# Designing a minibinder against an AMP-binding enzyme C-terminal domain

The target is an AMP-binding enzyme C-terminal domain-containing protein.

Target sequence: MAPAELEALLLTHPAITDAAVIPLPDEEAGQIPKAFVVTDGPITPEQVSQFVADHVAPYKKVRAVEIIDEIPKAPSGKILRRVLIDRERSAAAAR

Starting binder: LSDDELIRLHDELQREAARIYELIKQAPEDDDALTEKHFATVAAAGAAIHEVERRRRARAKGGKKGKNQ

Computed backbone of the complex, before any changes:
Amino acid sequence: MAPAELEALLLTHPAITDAAVIPLPDEEAGQIPKAFVVTDGPITPEQVSQFVADHVAPYKKVRAVEIIDEIPKAPSGKILRRVLIDRERSAAAAR
Amino acid sequence: LSDDELIRLHDELQREAARIYELIKQAPEDDDALTEKHFATVAAAGAAIHEVERRRRARAKGGKKGKNQ
């Protein structure tokens, strides 16, 4: 399953205007997907997570969600996943 | 597959996903193929452990014990 499939699903939600999914290591769960969403309306990370869970097999759900102001992209419009991955790595190191 | 075999499969797939994650980190730029492989490996691991959890839930609900004389 490609991250684009999860991103496309997220974009079907009327409150979500942009989305990106990256790989993330987790101490308890091992490797998990994390979703970043840009929103236009009242929605919480928990509601985003539940939306995905309602539409995919249980083992394909996202385990972490963060709302951010914008998804980093190249001039071509391609999502720059490395920027998000590096951000998560820096956050983990600060902990 | 037995519960033990599914747990071992889950552990193996998670170790493989961690190896792929390291390759993603080392790549000089985003690698869509590695990222897709990572997500597929994680999904397979999740399916294995999900089946163990389903069986555990079914046993807790049923509580069945069979004995033959």

Every structure and binding effect here is computed, with nothing measured.

## Y21L and K25R

In the binder's first helix, Y21 lies against target P23, P25 and Q31, while K25 touches the like-charged target R89. The Y21L/K25R variant is predicted to bind less avidly than the starting design. It has no reliable pose to inspect. Leucine may cover the prolines less well than a ring does, and arginine keeps the charge conflict, but the two effects can't be separated.

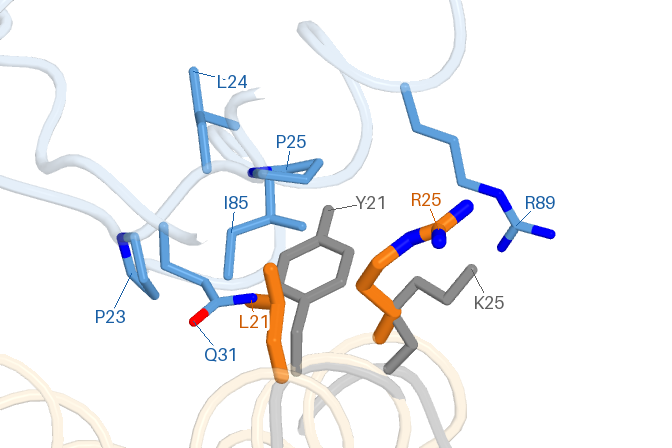
Y21L and K25R near target P23, P25, Q31 and R89, with old side chains in gray, new ones in orange and target residues in blue. Dashes in these pictures mark polar contacts in a single prediction; the description keeps to bonds found in a majority of the models.

## E36Y and F39Y

Both positions are in the binder's second helix. E36 touches target A2, and F39 sits among target P3, L6, V21, I22, P23 and P33. Think of E36Y with F39Y as a predicted downgrade to binding. The model can't place this variant with confidence. I suspect the added hydroxyl at 39, which would be costly to bury among nonpolar residues, though E36Y could contribute.

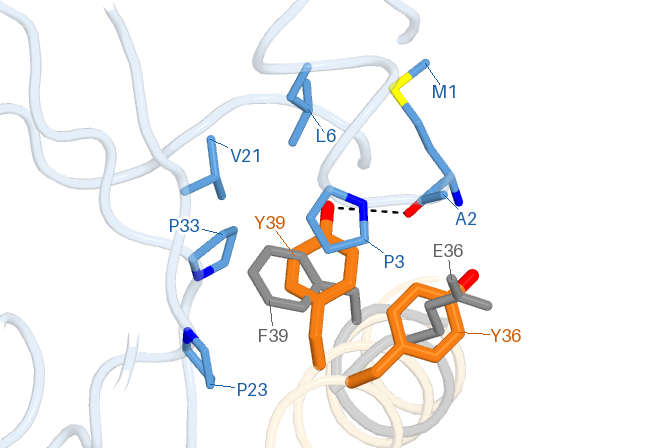
E36Y and F39Y with target A2, P3, L6, V21, P23 and P33.

## F39D and A47R

This variant changes the binder's F39, in that nonpolar pocket, and A47, which rests on target Y59. Due to F39D and A47R, the modelled interaction is undermined, and the docking becomes uncertain. Aspartate would put a charge into greasy surroundings, while arginine might crowd Y59. Either could be enough.

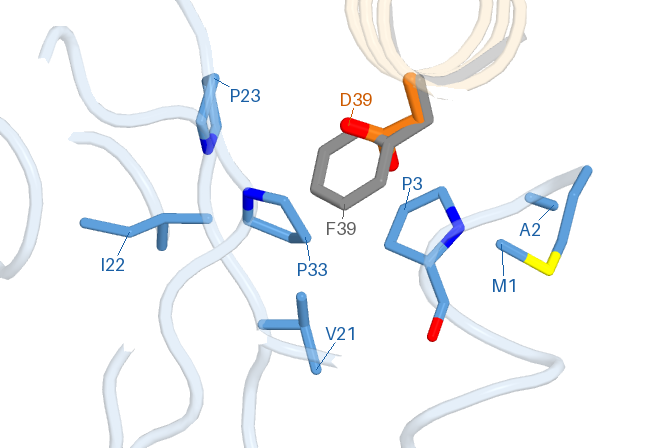
F39D, overlaid on the earlier pose, with target P3, V21, I22, P23 and P33.

## A17V and D32N

Binder A17, in the first helix, contacts target Q31, and D32, in the second, only grazes target K78. The A17V/D32N variant loses predicted affinity and has no dependable pose. Valine is bulkier and less comfortable in a helix than alanine, and asparagine gives up a negative charge near a lysine. Both are plausible costs.

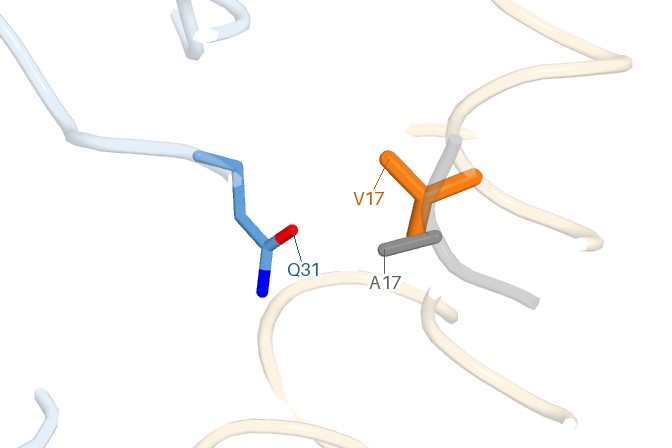
A17V beside target Q31.

## A17L and H38T

These binder residues approach target Q31 from different helices. A17 touches it, while H38 hydrogen-bonds to it and packs against both it and target P23. Under A17L and H38T, predicted binding is worse. No convincing complex emerges. Threonine is probably too short to do the histidine's job, and leucine may be too large for position 17.

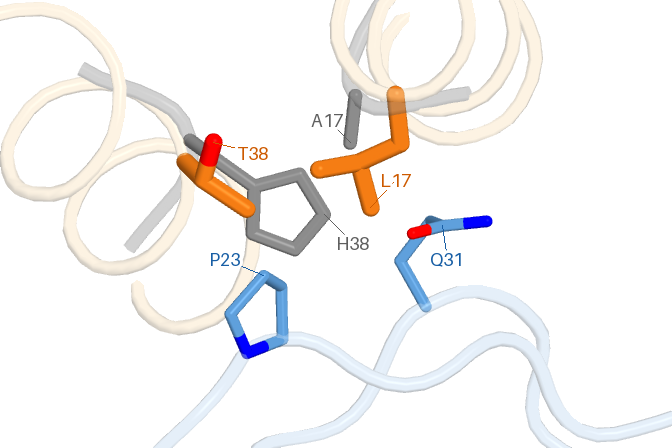
A17L and H38T, overlaid on the earlier pose, with target P23 and Q31.

## A27M

A27 is in the loop between the binder's helices and hydrogen-bonds to target R82 through its backbone. The A27M variant is expected to bind about as well as the starting design, which remains the best design so far. Methionine keeps that bond and adds no contact. A main-chain interaction can survive a side-chain swap, which probably explains the tolerance.

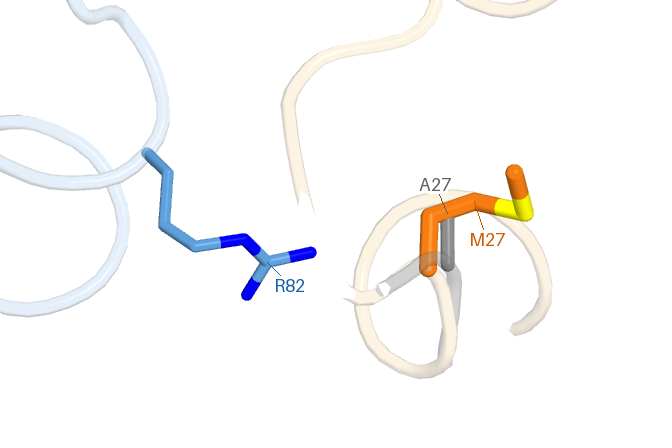
A27M beside target R82.

## Y21Q

Here binder Y21, which covers target P23, P25 and Q31, is replaced on its own. Think of Y21Q as an expected downgrade to binding. The pose is no longer trustworthy, and this time a single replacement is responsible. Aromatic faces stack well on proline rings, and a flexible, polar glutamine is presumably a poor substitute.

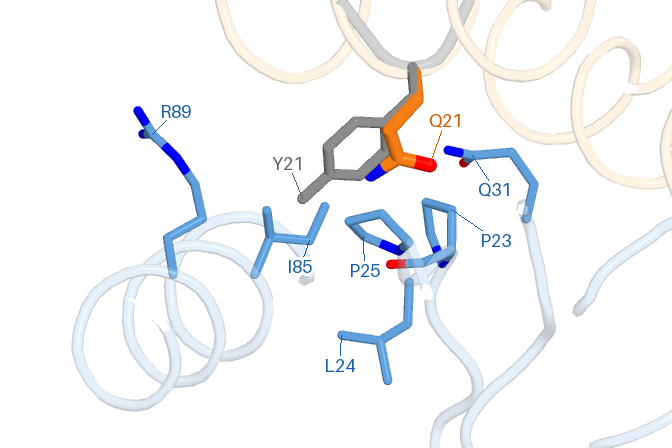
Y21Q, overlaid on the earlier pose, with target P23, P25 and Q31.

## F39W and A43Y

Binder F39 occupies the pocket around target V21 and P33, and A43, one helical turn along, just brushes target Y59. Due to F39W and A43Y, the predicted interaction is undermined. The model settles on no clear arrangement. Enlarging two neighbors on one helix face may prevent close seating, though neither is tested alone.

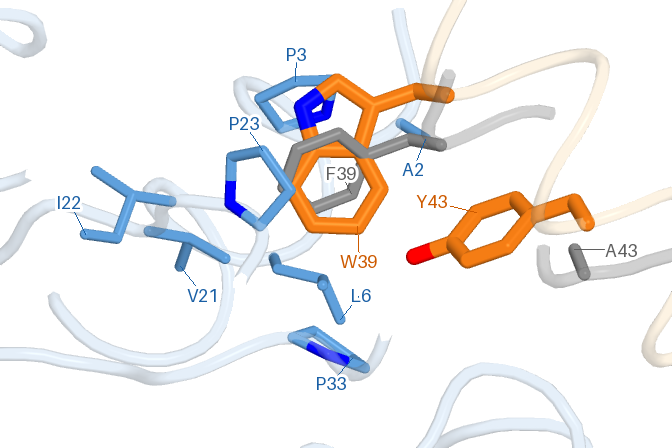
F39W and A43Y, with target P3, L6, V21, I22, P23 and P33.

## Y21I

Isoleucine now takes the place of the binder's tyrosine over target P23, P25 and Q31. The Y21I variant loses affinity in the prediction, with no well-defined pose. Together with the glutamine result, this suggests that being hydrophobic isn't sufficient and that tyrosine's flat shape and reach matter.

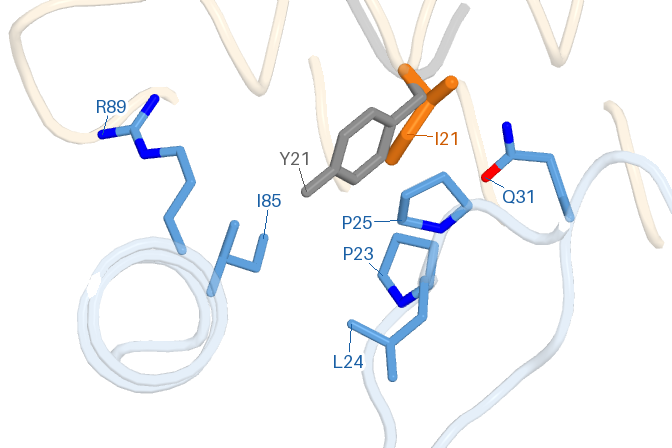
Y21I near target P23, P25 and Q31.

## F39H

This single replacement puts histidine where binder F39 meets the target's nonpolar pocket. Under F39H, computed binding is worse, and the binder's placement is doubtful. Histidine keeps a flat ring, but a smaller one with nitrogens that need polar partners. Every variant changing F39 has fallen behind, so the pocket seems to suit phenylalanine's size and lack of polarity.

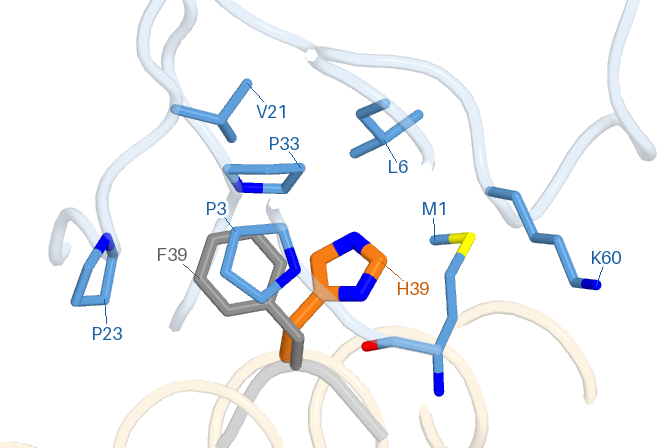
F39H, overlaid on the earlier pose, with target P3, L6, V21, P23 and P33.

## Q14N and D32P

Q14, in the binder's first helix, lies against target G30 and Q31 and hydrogen-bonds to the Q31 backbone. Binder D32 has only its faint contact with target K78. The Q14N/D32P variant is predicted to bind less avidly than the best design so far. Its pose is unresolved. Asparagine may fall short of the backbone, while proline removes a charge and constrains the start of the second helix.

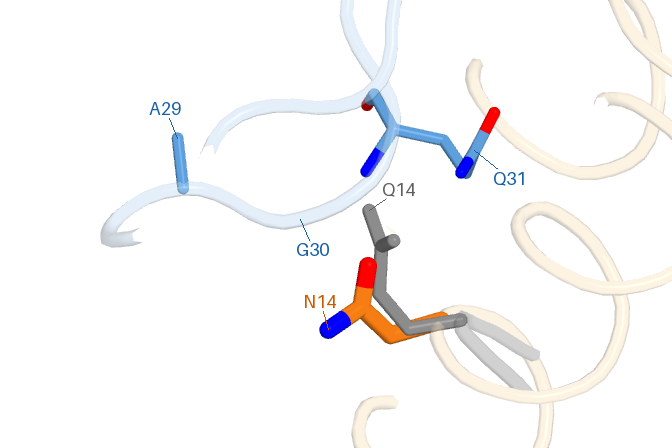
Q14N, overlaid on the earlier pose, with target A29, G30 and Q31.

## E29A and D30E

In the binder's loop, the E29 backbone hydrogen-bonds to target R82. D30 packs against target R81 and R82 and bonds to their backbone. Think of E29A with D30E as neutral for predicted binding, so the starting design stays.

E30 preserves the backbone bonds and also reaches target L80, and binder D32 gains a salt bridge to target K78. A29, however, keeps only a marginal contact with R82. Gains and losses may cancel, and either acid seems able to serve at position 30.

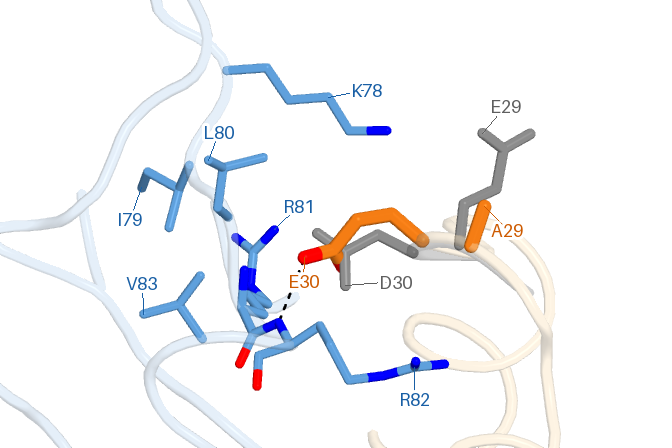
E29A and D30E with target K78, L80, R81 and R82.

## E29S and H38W

Binder E29 contributes its backbone bond to target R82, and H38 contacts target P23 and Q31, with a hydrogen bond to the latter. Due to E29S and H38W, the predicted interaction is greatly reinforced. This becomes the best design so far, and both replacements carry forward.

W38 keeps the histidine's contacts and extends to target I32 and P33, while S29 retains the bond to R82. Binder D32 forms the salt bridge with target K78. Some packing goes: binder Y21 leaves target Q31, T35 leaves target P3, and E36 leaves target A2.

Tryptophan is an appealing explanation, since it offers a broad nonpolar face while still able to donate a hydrogen bond. Still, no variant separates it from E29S. The salt bridge alone is a weaker candidate, because it also appears in the neutral E29A/D30E variant.

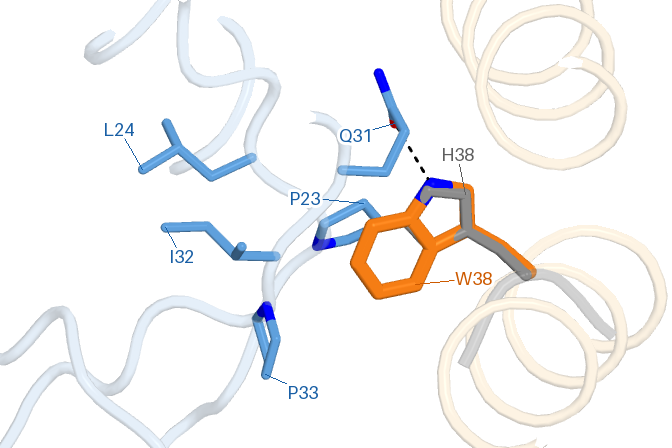
H38W with target P23, Q31, I32 and P33.

## A17Q and Y21W

In the updated binder, A17 touches target Q31, and Y21 covers target P23 and P25. The A17Q/Y21W variant loses a great deal of predicted affinity.

Q17 still touches Q31, and W21 keeps the prolines while adding target I85 and R89. But binder Q14 loses its packing on target G30 and Q31, along with its hydrogen bond. The larger side chains may shift the first helix away from that spot, so added contacts in one place can come at a cost in another.

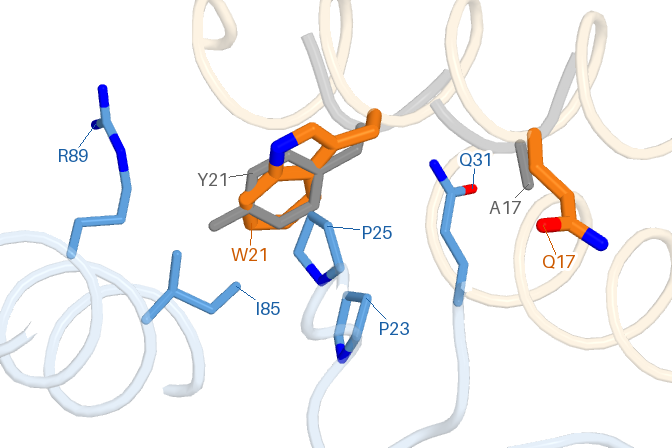
A17Q and Y21W with target P23, P25, Q31, I85 and R89.

## D30Y and W38L

Binder D30 bonds to the backbone of target R81 and R82, while W38 spans target P23, Q31, I32 and P33. Under D30Y and W38L, predicted binding is far worse, and no credible pose remains. Tyrosine lacks the carboxylate that suits backbone NH groups, and leucine has neither tryptophan's breadth nor its hydrogen-bond donor. Two anchors probably go at once, in unknown proportion.

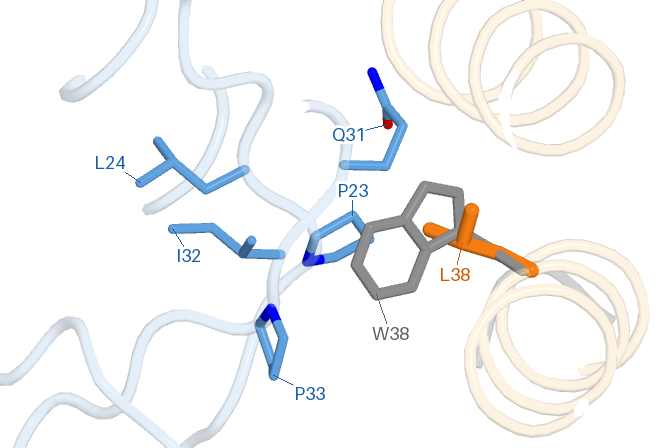
W38L, overlaid on the earlier pose, with target P23, Q31, I32 and P33.

## Q14L and K25R

Binder Q14 packs on target G30 and Q31 and bonds to the Q31 backbone. K25 sits against target R89 and, in the best design so far, makes a main-chain bond to target R82. The Q14L/K25R variant is expected to bind less avidly than that design.

R25 reproduces the lysine's contacts, including the like-charge pairing. L14 only skims target A29 and Q31, and binder V42 also loses contact with Q31. That points toward position 14, where leucine's side chain can't form a hydrogen bond.

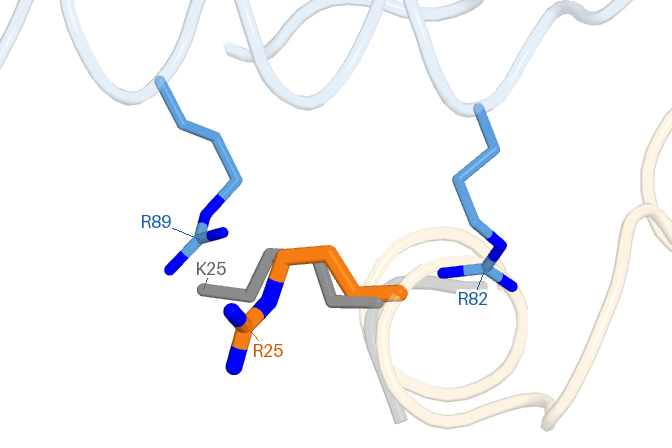
K25R with target R82 and R89.

## Q14N and K25D

The same binder positions change again: Q14, bonded to target Q31, and K25, bonded to target R82 and close to R89. Think of Q14N with K25D as a modelled downgrade to binding.

D25 makes a salt bridge with R89, but it sits near the like-charged target D86 and loses the bond to R82. N14 has only glancing contacts with target A29 and Q31. Reversing the charge seems to trade one repulsion for another, while the shorter amide apparently can't reach glutamine's partner.

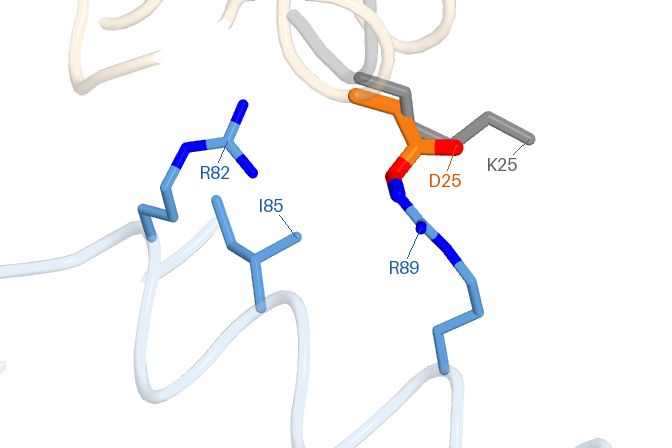
K25D with target R82, I85 and R89.

## A43D

In the binder's second helix, A43 makes only light contact with target M1 and Y59. The A43D variant gains predicted affinity and becomes the best design so far.

D43 hydrogen-bonds to the backbone of target M1 and packs against target K60. A short acid probably suits this spot because it finds a polar partner without adding much bulk. The lysine's positive charge may help too, although no salt bridge is modelled.

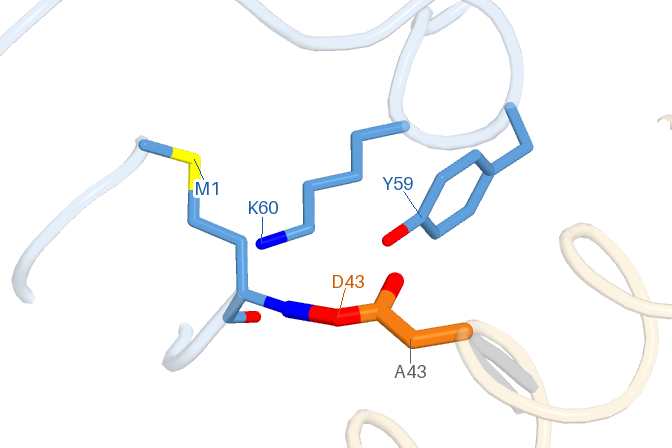
A43D with target M1, Y59 and K60.

## What this target wants from a binder

The best design overall carries E29S, H38W and A43D. It is predicted to bind far better than the start, with a confidently modelled interface.

Final binder: LSDDELIRLHDELQREAARIYELIKQAPSDDDALTEKWFATVDAAGAAIHEVERRRRARAKGGKKGKNQ

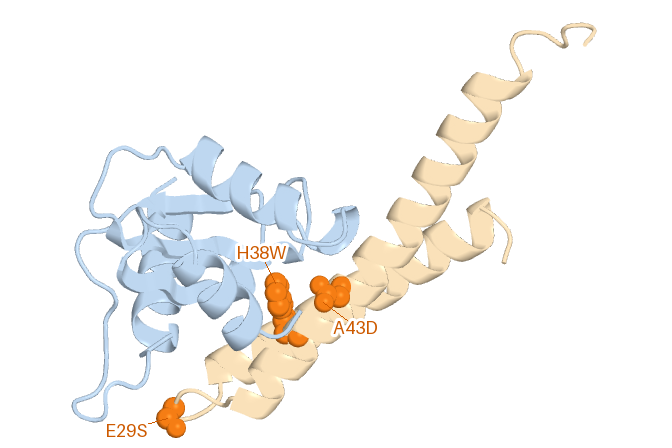
The final complex, with the target in pale blue, the binder in pale orange and side chains that differ from the start as orange spheres.

The predictions favor an aromatic center on the binder: phenylalanine at 39 in the pocket of target P3, L6, V21, I22, P23 and P33, and tyrosine at 21 over target P23 and P25. They also favor tryptophan at 38 across target P23 and Q31 to P33, though its gain is seen only alongside S29.

Around that center, they favor glutamine at binder position 14 to reach the target's Q31 backbone, and a small alanine at 17. Acids suit position 30 against the backbone of target R81 and R82, position 32 beside target K78, and position 43 by target M1 and K60. The loop's main-chain bonds to target R82 leave some side-chain freedom at 27 and 29.

The predictions discourage polar or charged residues at binder position 39 and non-aromatic ones at 21. With less certainty, since the evidence comes from paired replacements, they also discourage extra bulk at 17, 21 and 39, smaller residues at 38, and any new contact that costs Q14 its hydrogen bond.